# A nanobody against a YrhB domain-containing protein

The surface that this nanobody covered on the YrhB domain-containing protein of Vibrio campbellii was built from helices, loops and a stretch of strand, with hydrophobic side chains lying among polar and charged ones. All structures and binding effects described here were computed, and none was measured.

Target: MTAITYDEAHQIALGYLVQQNCEFELVLVDDKTMTLEFGWAFFYTTKIYQETQNFRYMLGGNAPIIIDNVNGAITVTGTAEPLEYYIEEYRTSRNKI

Starting nanobody: QVQLVESGGGLAKPGGSLRLSCVATGTSVSRAHVGWYRQAPGKDRELVAEITLNGNLNYADSVKGRFTISRDDAKNAVYLQMSDLKSEDTAVYYCNIVTVHHDRYSDSYTEYWGQGTRVTVSS

The predicted pose of the binder on its target:
Amino acid sequence: MTAITYDEAHQIALGYLVQQNCEFELVLVDDKTMTLEFGWAFFYTTKIYQETQNFRYMLGGNAPIIIDNVNGAITVTGTAEPLEYYIEEYRTSRNKI
Amino acid sequence: QVQLVESGGGLAKPGGSLRLSCVATGTSVSRAHVGWYRQAPGKDRELVAEITLNGNLNYADSVKGRFTISRDDAKNAVYLQMSDLKSEDTAVYYCNIVTVHHDRYSDSYTEYWGQGTRVTVSS
């Protein structure tokens, strides 16, 4: 069994941020990272919002991403439901079969 | 219920001074982004001065050196001291308070606005 380490998952999450083609630089909010039995949920925002705390730079639609601790697969969650809904949805789908 | 009550507007002559006050109830100014905006007839509302969540002060270039924003946490109030007033400062001035809500996965905000206080600067 090949397991993804936190450091490997963190690098995958950074790669995801680079691919988002956002006007502003994106950063992980590491102190919010959730550790789950199947991986991690990583949170992110704009660097300028984090540095300035100016609400005008607040990022919308920045739902956290789940990274699987076996295969490094990225799952984008949503903002329409509580985060726990998306975590449970992923847990259920992962155990299917 | 949140209410913002502005006061201190009125008529001033060029070179004069006014002090605008905004007293808030139902929310705290001490952990909020607070600001003053103004809107002249036929123009868009523009930022005049603000105190950000991290305590930074920002001013519009047109008022820098003449206006000072401050807040008093004990009175739950925001102030705009206006000095060396010019005819271009004629506008309705609005108090703005923005409360940021820190959610587990993202932040959000709620804006509150006062009704405005009119400032007229004329000879």
């Amino acid at each position: 069994m090949t397991a993804i380490t936190y450091d490997e998952a963190h690098q995958i999450a950074l790669g995801y941020l680079v691919q988002q083609n956002c006007e502003f630089e994106l950063v992980l909010v590491d102190d919010k990272t959730m550790t789950l039995e199947f991986g991690w949920a990583f949170f992110y925002t704009t660097k300028i919002y984090q540095e300035t705390q100016n609400f005008r730079y607040m990022l919308g639609g920045n739902a956290p991403i789940i990274i699987d601790n076996v295969n490094g697969a990225i799952t984008v969650t949503g903002t329409a439901e509580p985060l726990e809904y998306y975590i449970e949805e992923y847990r259920t789908s992962r155990n299917k079969i | 219920q949140v209410q913002l009550v502005e006061s201190g507007g009125g008529l001033a002559k060029p070179g004069g001074s006014l002090r605008l006050s905004c007293v808030a109830t139902g929310t705290s100014v001490s952990r909020a982004h607070v600001g003053w905006y103004r809107q002249a007839p036929g123009k868009d509302r523009e930022l005049v001065a603000e105190i950000t969540l991290n305590g930074n002060l920002n001013y519009a270039d047109s008022v820098k050196g003449r206006f000072t924003i401050s807040r008093d946490d004990a009175k739950n109030a925001v102030y705009l001291q206006m000095s060396d007033l010019k005819s271009e400062d004629t506008a309705v001035y609005y108090c703005n308070i923005v409360t940021v809500h820190h959610d587990r996965y993202s932040d959000s905000y709620t804006e509150y606005w006062g009704q405005g206080t009119r400032v007229t600067v004329s000879s």

Numbering runs sequentially along each chain, without an antibody scheme, and residues belong to the binder unless assigned to the target.

At the start, H33 in CDR1 lay against target N54 and F55, while framework Y37 and CDR2 E50 engaged target R56. In CDR3, V98, V100 and Y109 covered target F55 and M58, and residues 103, 104, 105 and 107 extended the footprint. Each round altered the parent, the best design so far, and replacements were carried forward only where stated.

## CDR3 and CDR2 contacts

In round 1, V98I/S106E/Y109F was predicted to destabilize the complex. V98 and Y109 had shared target F55, whereas S106 had no steady partner. The larger isoleucine may have crowded the patch, but the variant could not be placed reliably enough to tell.

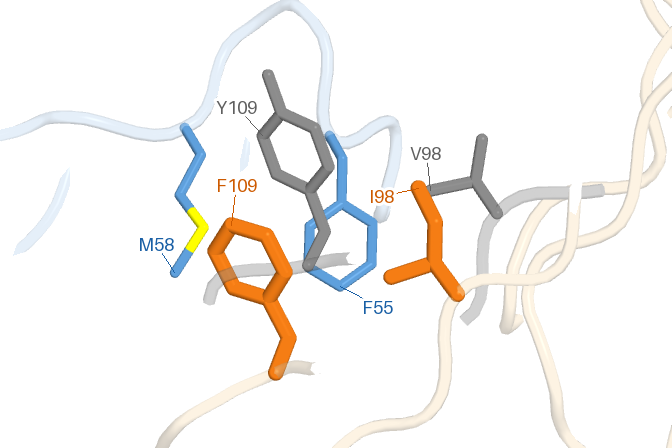
Y109F and V98I beside target F55 and M58, with old side chains gray, new ones orange and target residues blue. Throughout, dashed lines are the polar contacts of just the one model drawn; the text follows the consensus of the predictions, so the two can differ.

Round 2, Y105L/E111G, gave weaker predicted binding. Y105 had rested on target F43 and L83, while E111 only grazed target F55. The new contacts were uncertain, although leucine plausibly made a poor substitute for the broad aromatic ring.

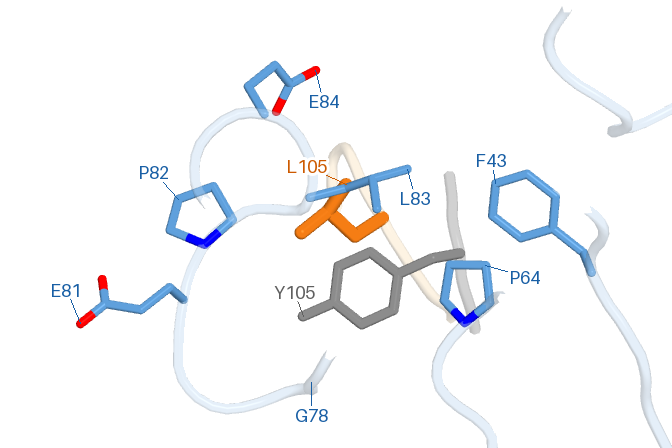
Y105L overlaid on the parent's pose, near target F43, P64 and L83.

E50W/R104K/S108V, in round 3, was predicted to bind more weakly. E50 and R104 had formed salt bridges with target R56 and E84, respectively. No dependable arrangement emerged, but lysine retained a charge and tryptophan did not, making E50W the likelier cause.

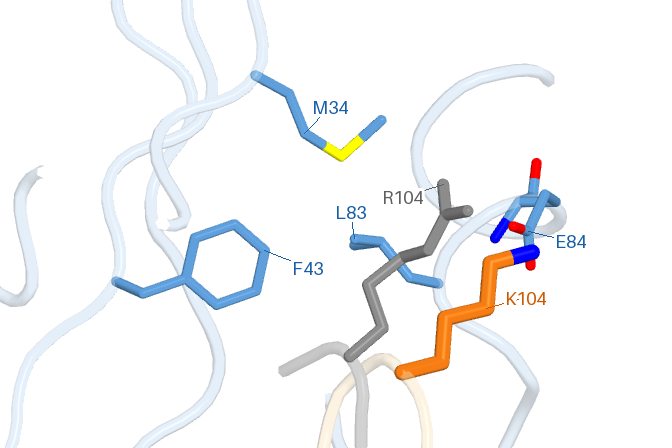
R104K overlaid on the parent's pose, near target L83 and E84.

Round 4 introduced L53V/D107I, which was predicted to destabilize the complex. L53 had touched target Q53, and D107 had paired with target K32 and hydrogen-bonded to target Y49. Isoleucine could supply neither polar interaction, a possible explanation, though the variant's placement was unresolved.

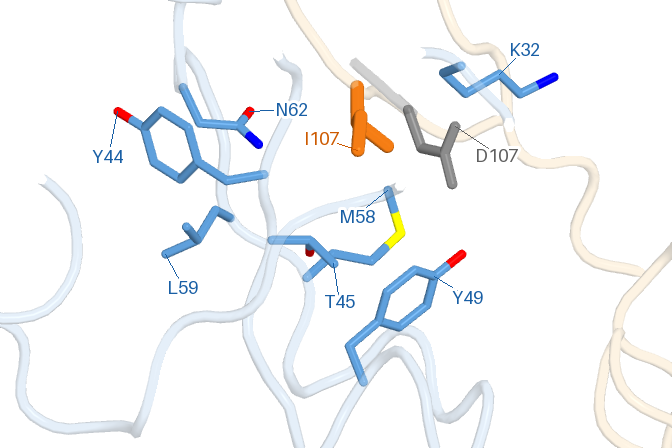
D107I among target K32, Y49, M58 and N62.

With L53F/Y105F/S106D in round 5, predicted binding weakened. The replacements added bulk beside target Q53, removed the hydroxyl from the ring on target L83, and put another acid in CDR3. Without a trustworthy structure, their effects could not be separated.

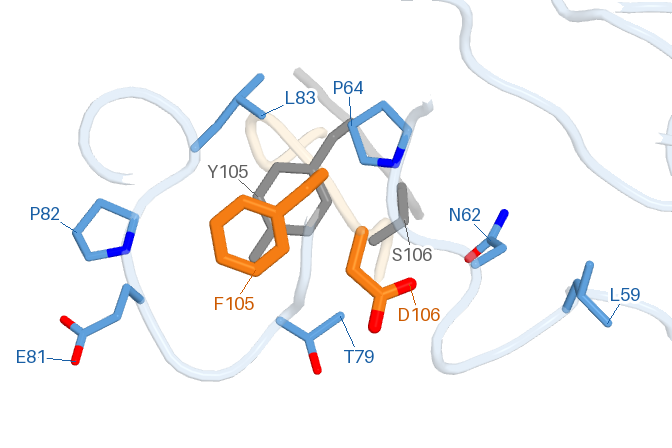
Y105F and S106D near target N62, P64, T79 and L83.

## Around target F55 and M58

In round 6, H33F/N56E/S108T was predicted to stabilize the complex and became the parent. Like histidine, F33 lay against target N54 and F55, where its less polar ring may have fitted better. E56 had no steady partner, and T108 merely brushed target M58. Elsewhere, Y105 gained a hydrogen bond to the backbone of target L83, while CDR2 loosened its hold on target T52 and Q53, so the gain had no single clear source.

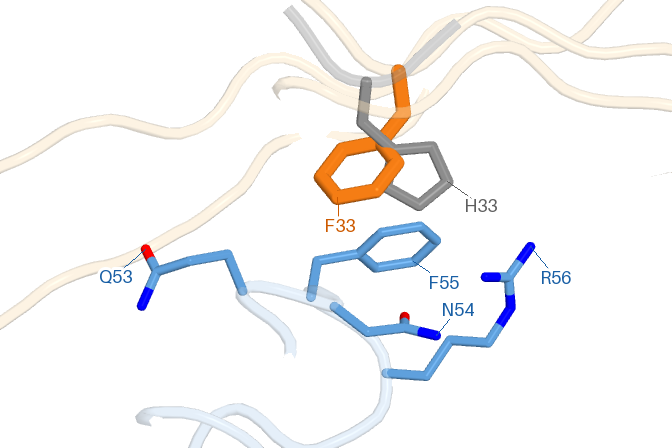
H33F beside target N54 and F55.

Round 7, V98A/S106E/Y109L, was predicted to bind far more weakly and yielded no reliable binding geometry. V98 and Y109 had together covered target F55 and M58, and shrinking both probably left that hydrophobic patch poorly buried.

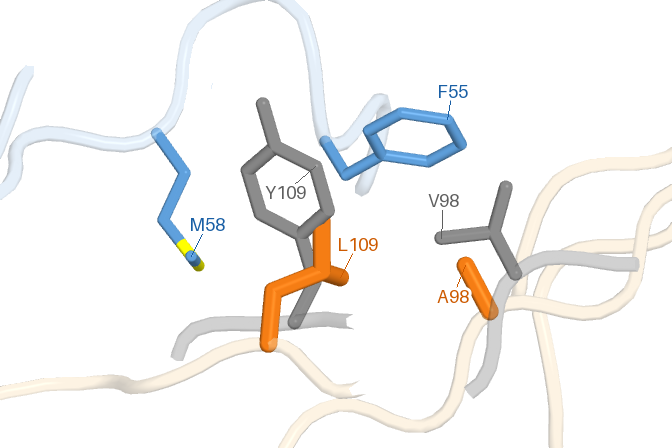
Y109L and V98A beside target F55 and M58.

D103N/D107N/Y109V, in round 8, was predicted to destabilize the complex greatly. It neutralized D103, near target K32, and D107, which had hydrogen-bonded to target Y49. It also removed the ring over target F55 and M58. Either kind of loss could have mattered, and the new contacts remained undetermined.

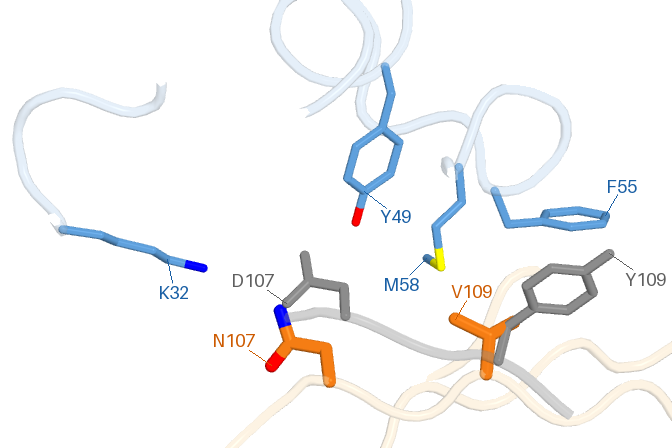
D107N and Y109V overlaid on the parent's pose, with target K32, Y49, F55 and M58.

## The middle of CDR3 and position 33

Round 9 brought H102D/S106Y, which was predicted to bind far more tightly and became the parent. S106 had only skimmed target K32, but Y106 settled against target N62 and T79. Its neighbors changed partners: Y105 left target F43 and hydrogen-bonded to the backbone of target G78 and E81 instead of L83, while D107 bonded to target T45 instead of Y49. Because D102 made no steady contact, the new ring seemed the likelier contributor, perhaps by bridging two target loops.

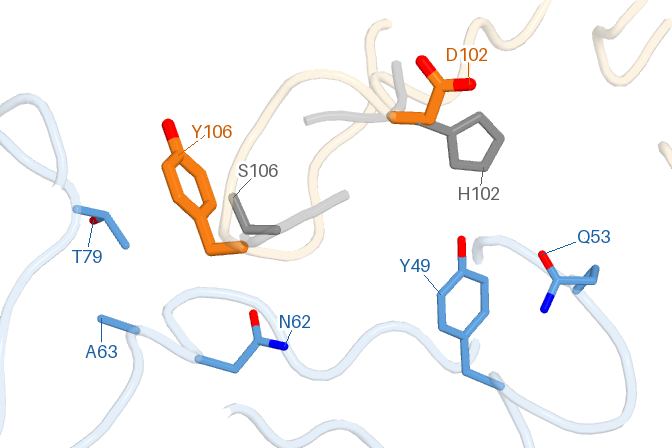
S106Y and H102D with target Y49, Q53, N62 and T79.

In round 10, F33S/D107T sharply weakened predicted binding, leaving no convincing placement. D107 had hydrogen-bonded to target T45 and N62, a network that neutral, branched threonine may have been unable to sustain. Serine also offered much less surface to target N54 and F55.

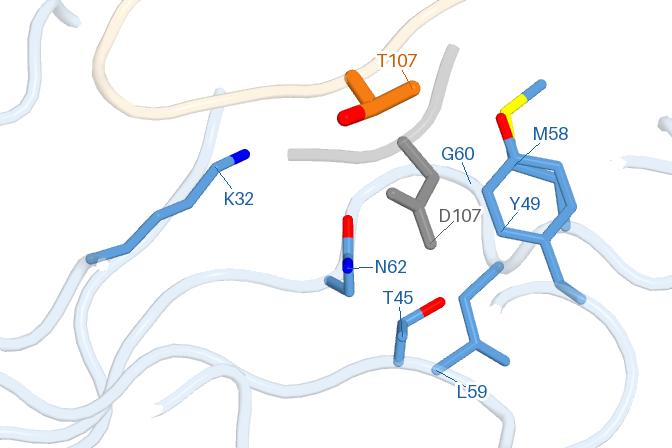
D107T among target T45, Y49, M58 and N62.

F33Q/T108S/Y109F, in round 11, left predicted stability about unchanged, and the parent stayed. Q33 preserved the packing and added hydrogen bonds to target N54 and the backbone of target F55, possibly compensating for the lost ring. F109 still covered target F55 and M58, suggesting that the tyrosine hydroxyl was dispensable there.

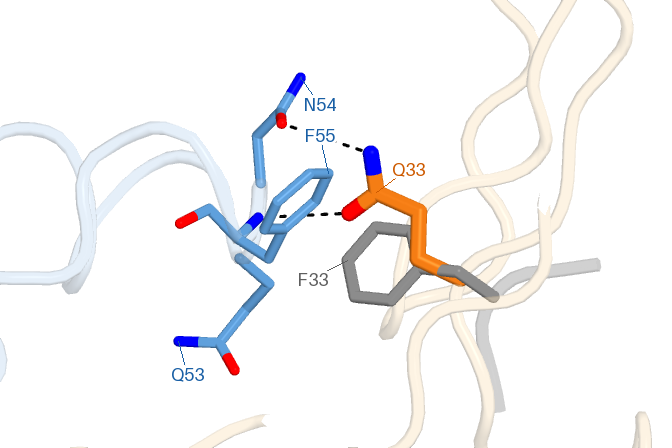
F33Q beside target Q53, N54 and F55.

## Along the target loops

In round 12, Y105S/Y109F was predicted to destabilize the complex. S105 still touched target P64 and L83, but lost target P82 and the hydrogen bonds to the backbone of target G78 and E81. F109 kept its contacts, as in round 11, which pointed to the serine as the probable cause.

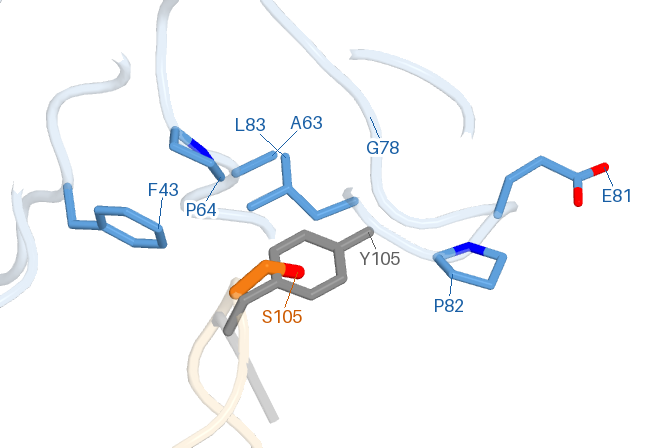
Y105S among target P64, G78, E81, P82 and L83.

Round 13, V98T/Y105R, was predicted to bind far more weakly. R105 hydrogen-bonded to the backbone of target T79 and E81 but no longer lay against target P64 or L83, suggesting that such bonds could not replace the ring's fit. T98 remained on target F55, where burying a hydroxyl may have added a cost.

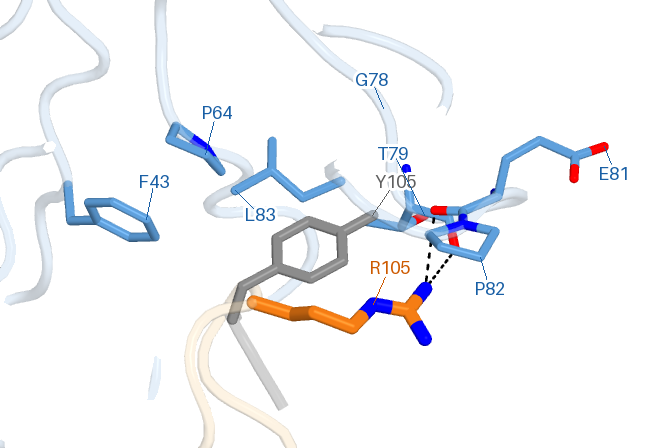
Y105R among target P64, T79, E81, P82 and L83.

For F33W/Y106S in round 14, the prediction was a much less stable complex. W33 retained contact with target N54 and F55. S106 hydrogen-bonded to target N62 but gave up the tyrosine's packing, and Y105 lost its bond to target G78. This supported a role for the ring at 106, although tryptophan's bulk could also have contributed.

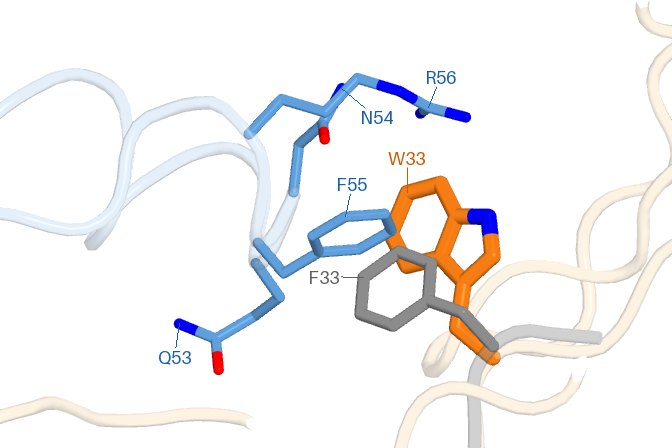
F33W beside target N54, F55 and R56.

## CDR2 and CDR3 across the interface

Round 15 combined E50R/Y105F/D107P and was predicted to destabilize the complex severely. The variant's orientation was uncertain, but each replacement carried a plausible penalty. Arginine put a like charge opposite target R56, phenylalanine lacked a hydroxyl for the target backbone, and proline removed both the carboxylate and the backbone NH beside target N62.

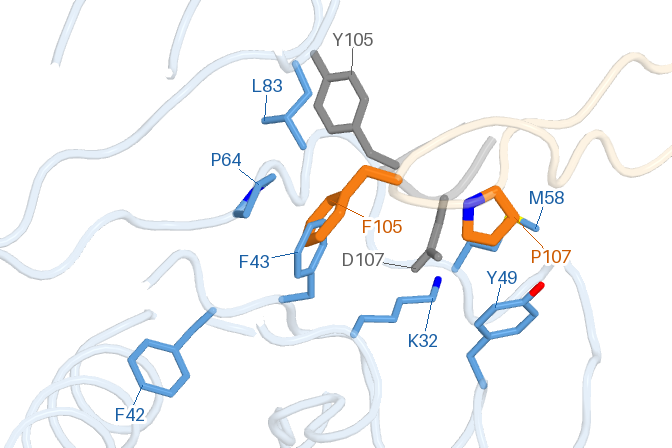
Y105F and D107P overlaid on the parent's pose, with target Y49, M58, P64 and L83.

In round 16, L53M/T99V was predicted to bind more tightly and was carried forward. Like leucine, M53 only grazed target Q53, and neither residue at 99 had a steady target partner. The contacts did not explain the gain.

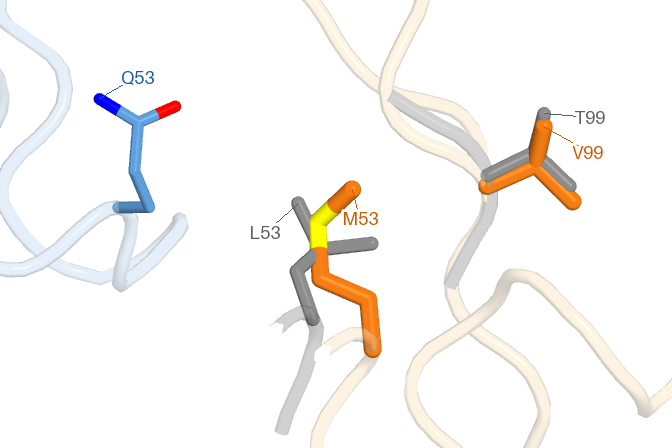
L53M and T99V, with target Q53.

## The complete interface

The best design came from round 16 and carried H33F/L53M/N56E/T99V/H102D/S106Y/S108T. It was predicted to bind far more tightly than the starting nanobody, with moderate confidence in the modelled interface.

Final nanobody: QVQLVESGGGLAKPGGSLRLSCVATGTSVSRAFVGWYRQAPGKDRELVAEITMNGELNYADSVKGRFTISRDDAKNAVYLQMSDLKSEDTAVYYCNIVVVHDDRYYDTYTEYWGQGTRVTVSS

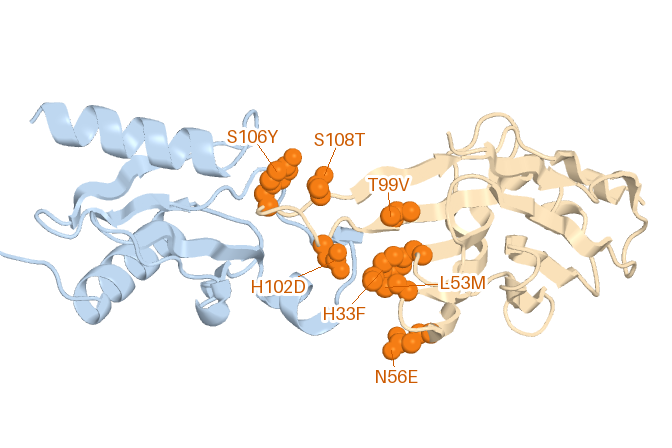
The whole final complex, with the target pale blue, the binder pale orange and side chains that differ from the start as orange spheres.

The predictions favored a tyrosine at 105 to pack among target P64, P82 and L83 while bonding to the target backbone, another at 106 against target N62 and T79, and an aspartate at 107 for target T45 and N62. Target F55 and M58 suited a hydrophobic cover of V98, V100 and either tyrosine or phenylalanine at 109. E50 and Y37 held target R56, and position 33 accommodated phenylalanine or glutamine.

Since replacements always came in groups, these preferences remained inferences. The predictions argued against shrinking the aromatic side chains of CDR3, replacing Y105 or V98 even conservatively, and giving up the acids at 50 and 107.